A binder for this SmpA / OmlA family protein faced a mixed surface: exposed leucine and tyrosine side chains lay among charged residues and loops with open backbone groups. Covering such a site means burying nonpolar atoms while replacing the hydrogen bonds that polar atoms made to water. Every structure and binding effect described here was predicted by computation, and none was measured.

Target sequence: MRMFLWILGVMLLSACQKTEVKLANFDKNLWQSDSKGCKNTRLQMLISLEKQKEKLLGLSQEKVTEILGKPDRQDLQKRNAKRFVYYVSEGLQCGKGTNEGIALILQFGALNYVSEIYRNRYE

Starting design, an 86-residue helical minibinder: DELEELEEFFKEFKAFFKFLEKYGNEEAKLLALYYFADMMYYMYEEMEEEEERGEDSEERREMREYLEEIMREFRFLIRIFERRNQ

In silico complex, binder last:
Amino acid sequence: MRMFLWILGVMLLSACQKTEVKLANFDKNLWQSDSKGCKNTRLQMLISLEKQKEKLLGLSQEKVTEILGKPDRQDLQKRNAKRFVYYVSEGLQCGKGTNEGIALILQFGALNYVSEIYRNRYE
Amino acid sequence: DELEELEEFFKEFKAFFKFLEKYGNEEAKLLALYYFADMMYYMYEEMEEEEERGEDSEERREMREYLEEIMREFRFLIRIFERRNQ
């Protein structure tokens, strides 16, 4: 028992190296301060974020949450696929405005890694 | 019910891969993807041979489509993880 825990502990320490993913010129606190997109701050940040979308592809749900914070909505799909929805601009979710709001969608594949990133409109 | 068995097998792989995400490293994840992709490739080829022999069915077609979807995702993730492992 004690010898096994020592061996397991050494193996885990040797394997505990993680590659960090960071977005250039991205302020997570500023992004999160505009939860639901009602201040259009996220809209102003969107183009810079989309230019870096390759860095978000293949990230786990946990890693996405560390970088972008909690999504405003999660949609469940067939075979445990999921979408994270971040509202980016003012729309009906704000109690004012039109149904023309923009959301950033992170689509997860069957293994629950980001497989696609795109924007979608509400009408 | 063979589609449901394939879905359950893939569910077990997802649990293993989640373990590798938490406790493993990028190389371990790549090796798991390579190994599972090889197994899926052999299954896919067998199903294509069945189609060529006229032994296809709606259930077998759904299974092929599901395998194709999984294989596309694996190739995508392998590419991403290989680039990050440089």

Each step began from the best design so far, and its edits were carried forward only if they improved on it.

Step 1 made R83K and R84A in binder helix 3, and with both present the predicted hold on the target loosened. R83 had formed a salt bridge with target E54, and R84 had hydrogen-bonded to the backbone of target K55 and L57. Neither replacement kept a lasting contact, so either loss could have been responsible.

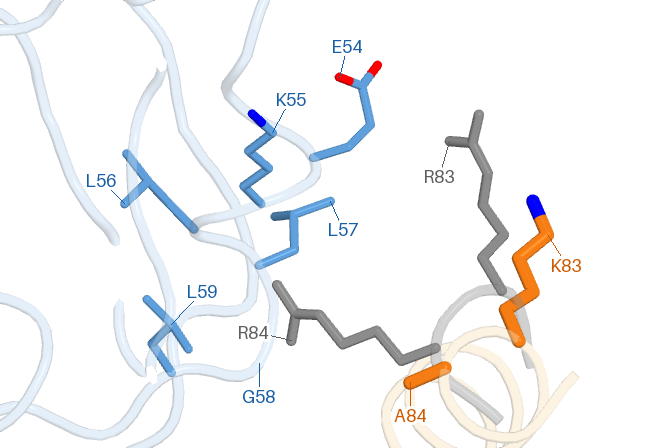
R83K and R84A beside target E54 through L59, with old side chains gray, new ones orange and target residues blue. These views use one predicted model apiece and draw its polar contacts as dashes; the description keeps to bonds found in a majority of the models.

In step 2, E69D in helix 3 left the modelled interaction essentially unaffected. Binder E69 had only grazed target R79, and the shorter aspartate found no regular partner. The pose moved, but there had apparently been little to lose.

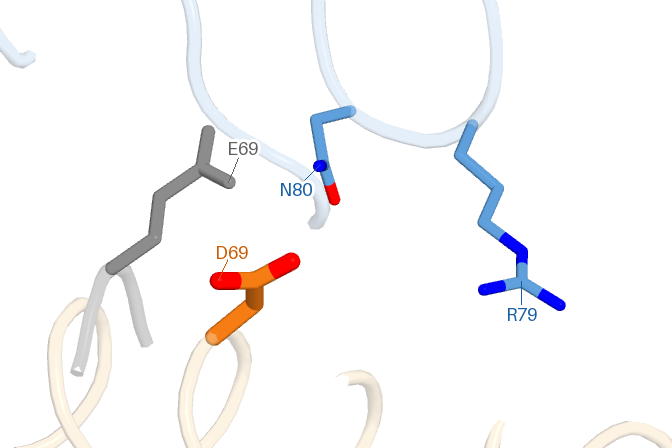
E69D with target R79 and N80.

The E7D variant of step 3 was expected to bind about as well as the starting design. Shortening this helix 1 acid removed its salt bridge to target R79, while binder Y35 came to rest against target W6. Either the bridge was worth little or the new contact offset it.

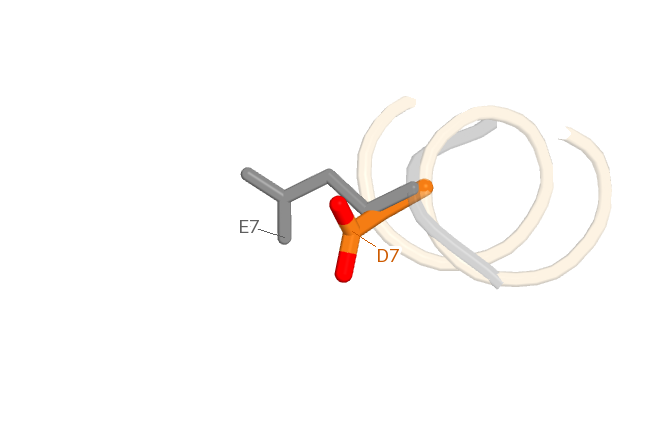
E7D, with the old binder laid onto the new pose and no target residue close enough to draw.

Step 4 gave the F76Y mutant, predicted to bind less avidly. In helix 3, F76 had lain against target L57 and S115. Tyrosine stayed on S115 and hydrogen-bonded to its backbone, but left L57. The binder shifted, bringing its F16 onto target W6 and its I80 onto target G58. The added hydroxyl may not have repaid the cost of shedding its water.

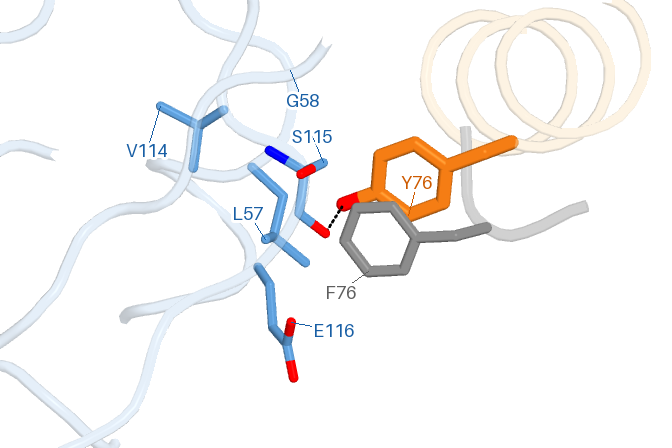
F76Y among target L57, G58 and V114 through E116.

The computed effect of K22R, step 5, was that binding got neither stronger nor weaker. This helix 1 lysine had no stable partner, and in the shifted pose the arginine merely brushed target K18, another positive residue.

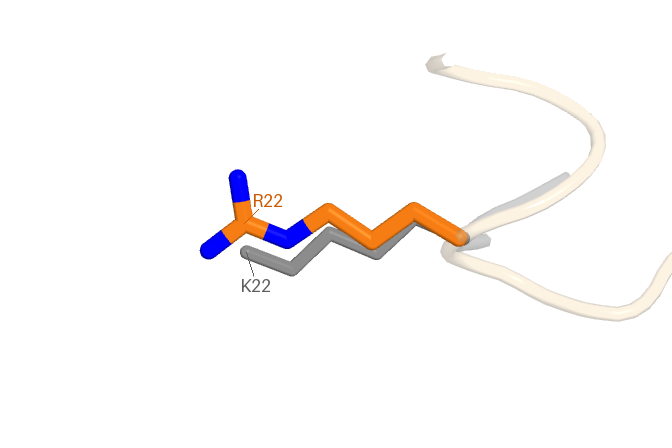
K22R, with the old binder overlaid on the new pose and no target residue in drawing range.

With E21Y in place in step 6, the binder's predicted grip loosened greatly. From helix 1, E21 had rested against target S60 and Y113 and hydrogen-bonded to the latter. The variant could not be placed reliably on the target, perhaps because a bulky ring did not fit the glutamate's polar niche.

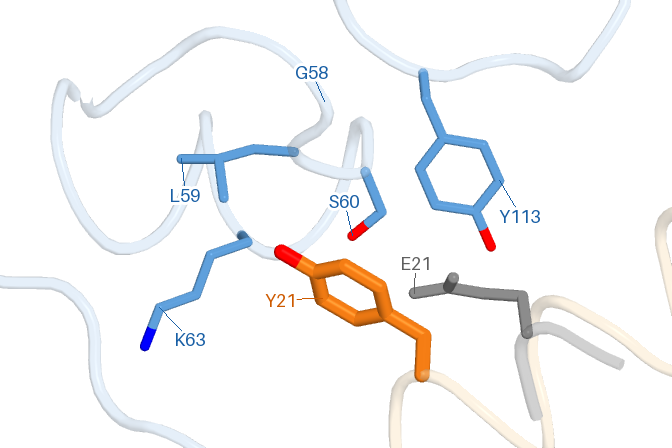
E21Y near target S60, K63 and Y113.

Step 7 combined E73M and F81M in helix 3, and the modelled interaction suffered badly. Binder E73 had nestled against target G109, A110 and L111, hydrogen-bonding to the backbone of A110 and L111, while binder F81 had leaned on target Y113. No dependable pose remained. Methionine supplies neither a carboxylate nor a flat ring, and this pairing could not show which mattered more.

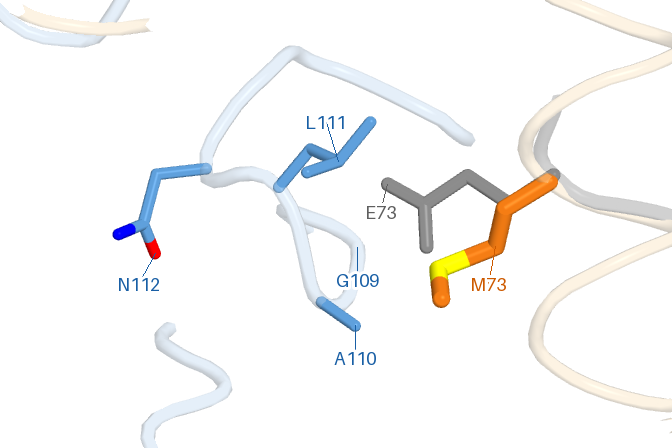
E73M, laid onto the earlier design's pose, with target G109 through N112.

The variant of step 8, carrying A37Y in helix 2 and R64K in helix 3, was predicted to bind about as tightly as the best design so far. Neither position engaged the target before or after. Elsewhere, binder E7 lost its bridge to target R79 and binder E73 its packing against target L111, at no evident cost.

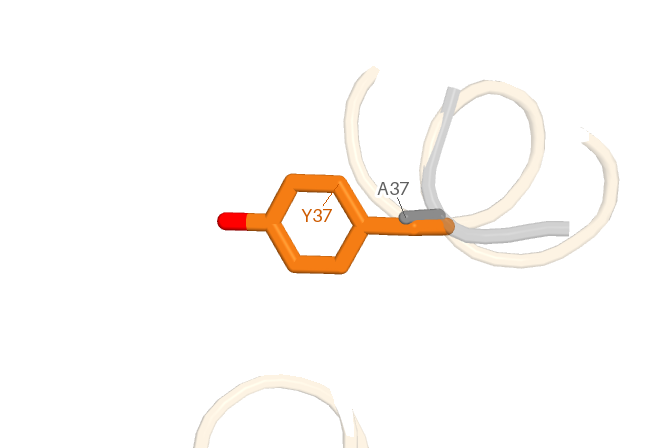
A37Y, with the old binder laid onto the new pose and no target residue near enough to show.

The E73W mutant of step 9 was expected to bind far less avidly. The glutamate's hydrogen bonds to the target loop gave way to no trustworthy pose at all. A carboxylate can accept hydrogen bonds from backbone NH groups, whereas an indole cannot take that role and was probably too large as well.

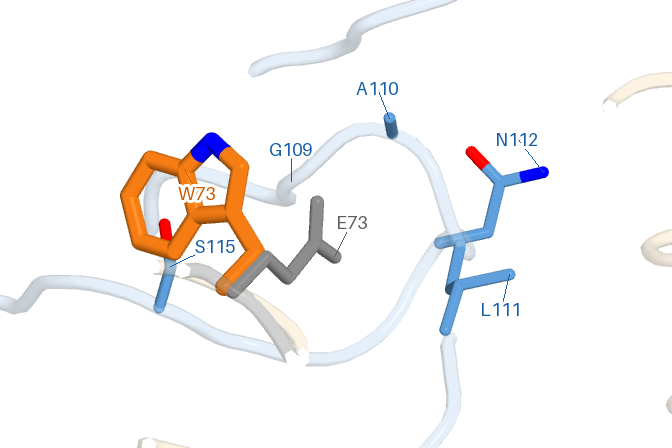
E73W on the earlier design's pose, beside target G109 through N112 and S115.

In step 10, the predicted effect of E21M was weaker binding. Methionine still touched target Y113 but gave up the hydrogen bond to it and the contact with target S60. As the binder moved, its F16 met target W6 and G9 and its F19 met target L13, while its E7 and F10 lost their partners. Together with E21Y, this suggested that position 21 needed a polar tip like the glutamate's.

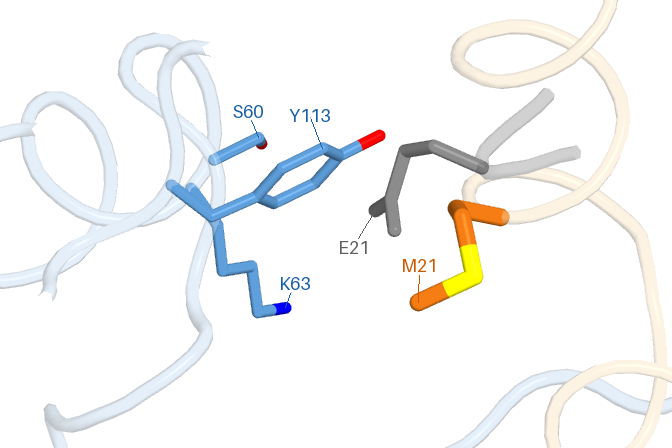
E21M with target S60, K63 and Y113.

Once step 11 put L33E into helix 2, the computed hold on the target slackened sharply. Binder L33 had only skimmed target L111, so direct contact hardly explained why the variant had no reliable pose. A charge here may have disturbed the binder's own packing or sat too near that leucine.

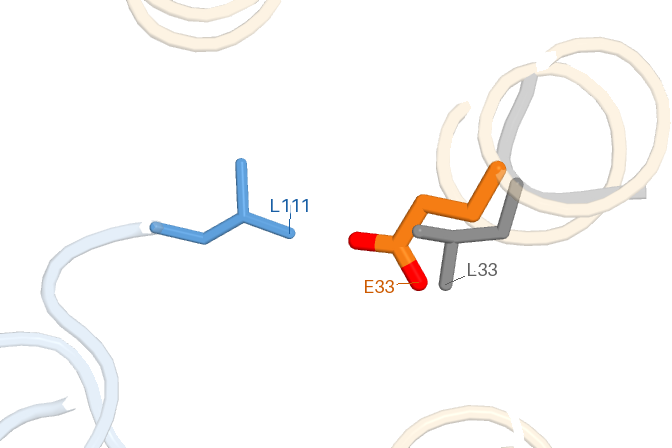
L33E, laid onto the earlier design's pose, with target L111.

Step 12 made F74W in helix 3, and the predicted interaction suffered. Both rings pressed against target L111, but with tryptophan the pose changed, pulling binder F10 off target A110 and L111 and undoing the packing of binder E21 against target Y113. The larger ring may have wedged helix 1 away.

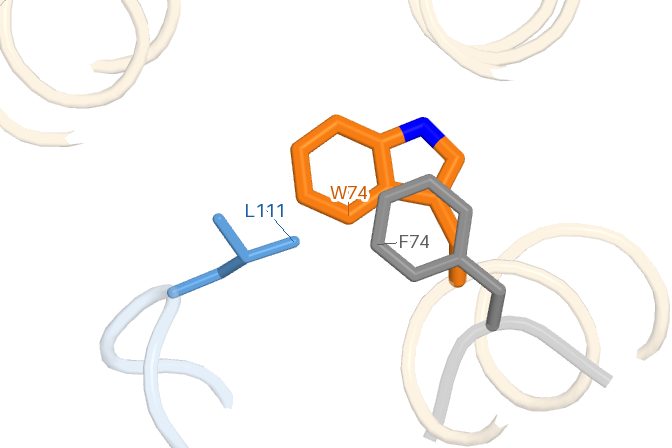
F74W next to target L111.

The variant of step 13, with Y66R and F76E in helix 3, was expected to bind less tightly. Binder Y66 had lain against target R79, and arginine in its place set like charges side by side. E76 only glanced off target Y113 and S115, where phenylalanine had covered L57 and S115. In the altered pose, binder F81 reached target G58, but binder E73 lost its hold on target L111. Repulsion and lost packing were both plausible causes.

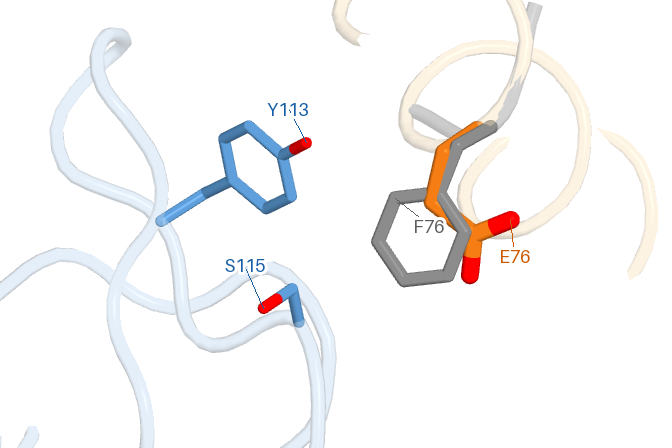
F76E with target Y113 and S115, the old binder laid onto the new pose.

Step 14 introduced F10Q and K18E in helix 1, giving a mutant predicted to bind more avidly. Glutamine touched target A110 and L111 more lightly than phenylalanine had, and E18 just reached target S60 and Y113, where lysine had made no lasting contact. The binder resettled: its E12 bridged to target R2, its F13 met target Y113, and its E21 traded the hydrogen bond to Y113 for one to the backbone of target S60. Binder E7 and K14 let go of target R79 and L111, respectively. The gain may have come from this repositioning, and neither edit could be credited alone. Both were carried forward.

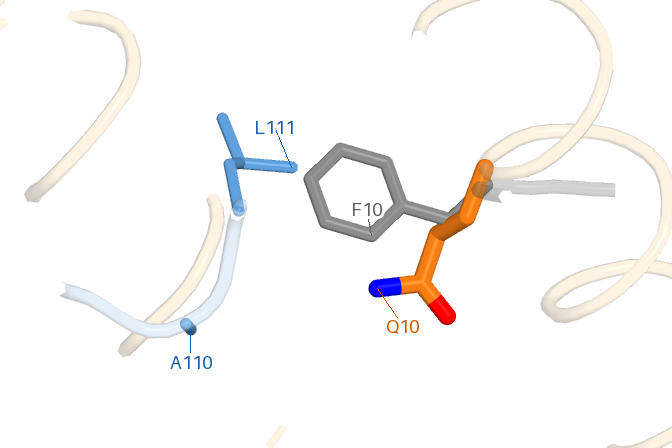
F10Q with target A110 and L111, the old binder laid onto the new pose.

On that new background, the modelled effect of E73K in step 15 was much weaker binding. E73 had still been hydrogen-bonded to the backbone of target A110 and L111, and with lysine no convincing pose emerged. Like methionine and tryptophan, lysine presumably failed to replace the accepting oxygens.

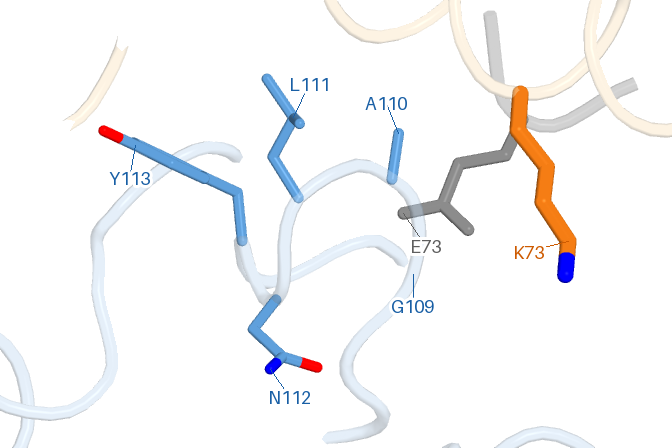
E73K beside target G109 through Y113.

With F81Y added in step 16, the predicted hold tightened. By then binder F81 was only grazing target G58, and tyrosine hydrogen-bonded to that residue's backbone. Binder K14 also gained a hydrogen bond to the backbone of target L111, and binder E18 one to target Y113, although the bridge from binder E12 to target R2 was lost. Glycine leaves its backbone accessible, which probably suited the hydroxyl. The edit was kept.

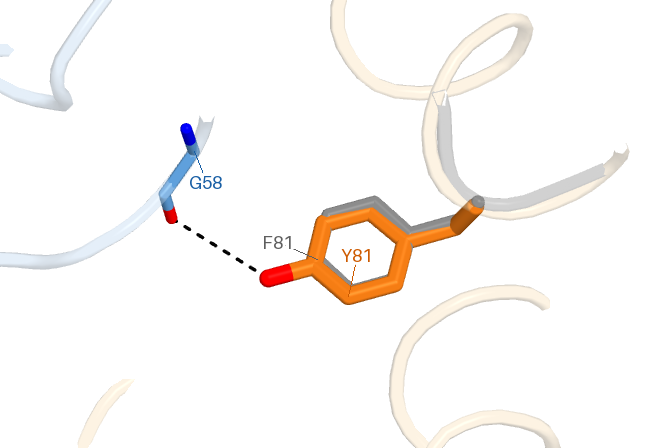
F81Y with target G58.

Step 17 paired E21D with E73D, and the computed interaction suffered heavily. Binder D73 kept the glutamate's contacts with the target loop. D21, however, lost the hydrogen bonds to target S60 and the packing against target K63, retaining only faint contacts. The binder slid, gaining contacts with target G9, L13 and Q17 while its K14 and E18 lost their new hydrogen bonds. The contacts pointed toward position 21, but the shorter reach at 73 could also have displaced the binder.

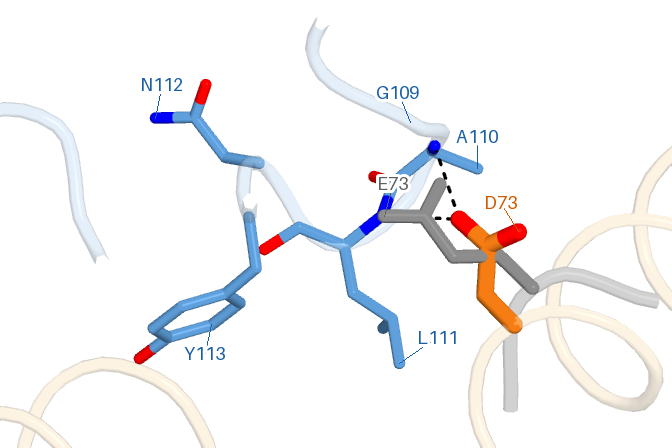
E73D alongside target G109 through Y113.

The R84K variant of step 18 was predicted to bind more tightly than the best design so far. Like arginine, lysine hydrogen-bonded to the backbone of target E54, K55 and L57. Binder Q10 and Y81 settled against target L111 and G58, respectively, while binder F13 left target L111 and binder F76 left target L57. These exchanges did not clearly explain the gain, though a compact ammonium group may have fitted better among the carbonyls. The edit was kept.

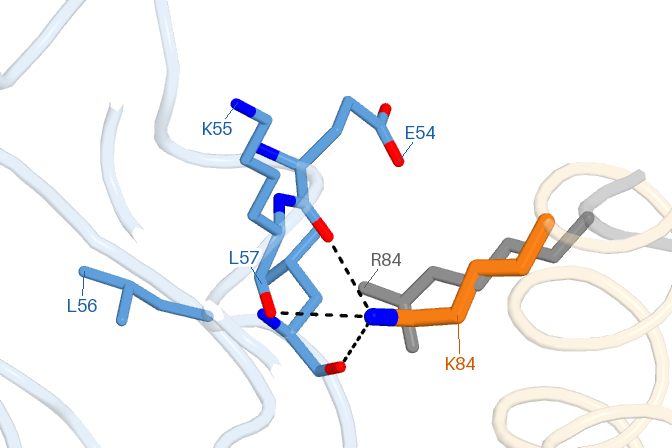
R84K with target E54 through L57.

The best design overall carried F10Q, K18E, F81Y and R84K. It was predicted to bind far better than the start, with a confidently modelled interface.

Final design: DELEELEEFQKEFKAFFEFLEKYGNEEAKLLALYYFADMMYYMYEEMEEEEERGEDSEERREMREYLEEIMREFRFLIRIYERKNQ

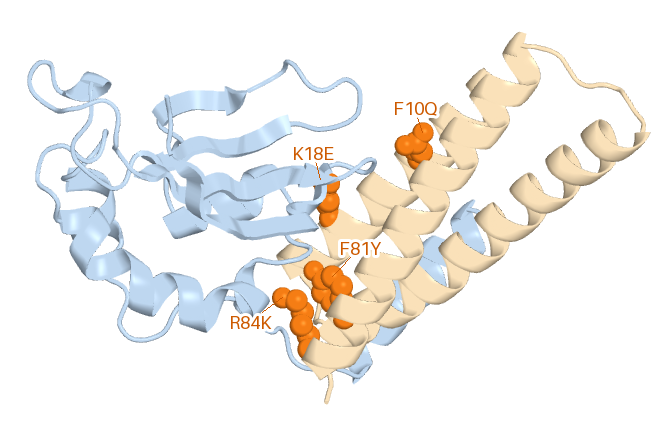
The whole final complex, with the target pale blue, the binder pale orange and side chains that differ from the start as orange spheres.

The predictions favored a nonpolar center, with binder I70 and F74 on target L111 and binder F13, F17 and L77 on target Y113. In the final model, binder F16, F19, Y23, Y35 and F36 also lined the target's N-terminal helix, though no edit tested them. Phenylalanine was preferred to tryptophan at binder position 74 and to tyrosine at 76, and leucine to glutamate at 33.

Around that center, they favored polar binder side chains able to reach the target's backbone: glutamate at 21 for target S60, tyrosine at 81 for target G58, and lysine at 84 for target E54, K55 and L57. Glutamine at 10 and glutamate at 18 were favored as a pair. Every variant lacking binder E73 fared far worse, although the final model showed it only packing against target G109 and L111, without its earlier hydrogen bonds. The edits tried at binder positions 7, 22, 37, 64 and 69 made little difference. For predicted binding, the changes to avoid were nonpolar or aromatic side chains at 21 or 73, a positive charge at 73, shortening both of those glutamates, pairing arginine at 66 with glutamate at 76, and giving up the contacts of 83 and 84 together.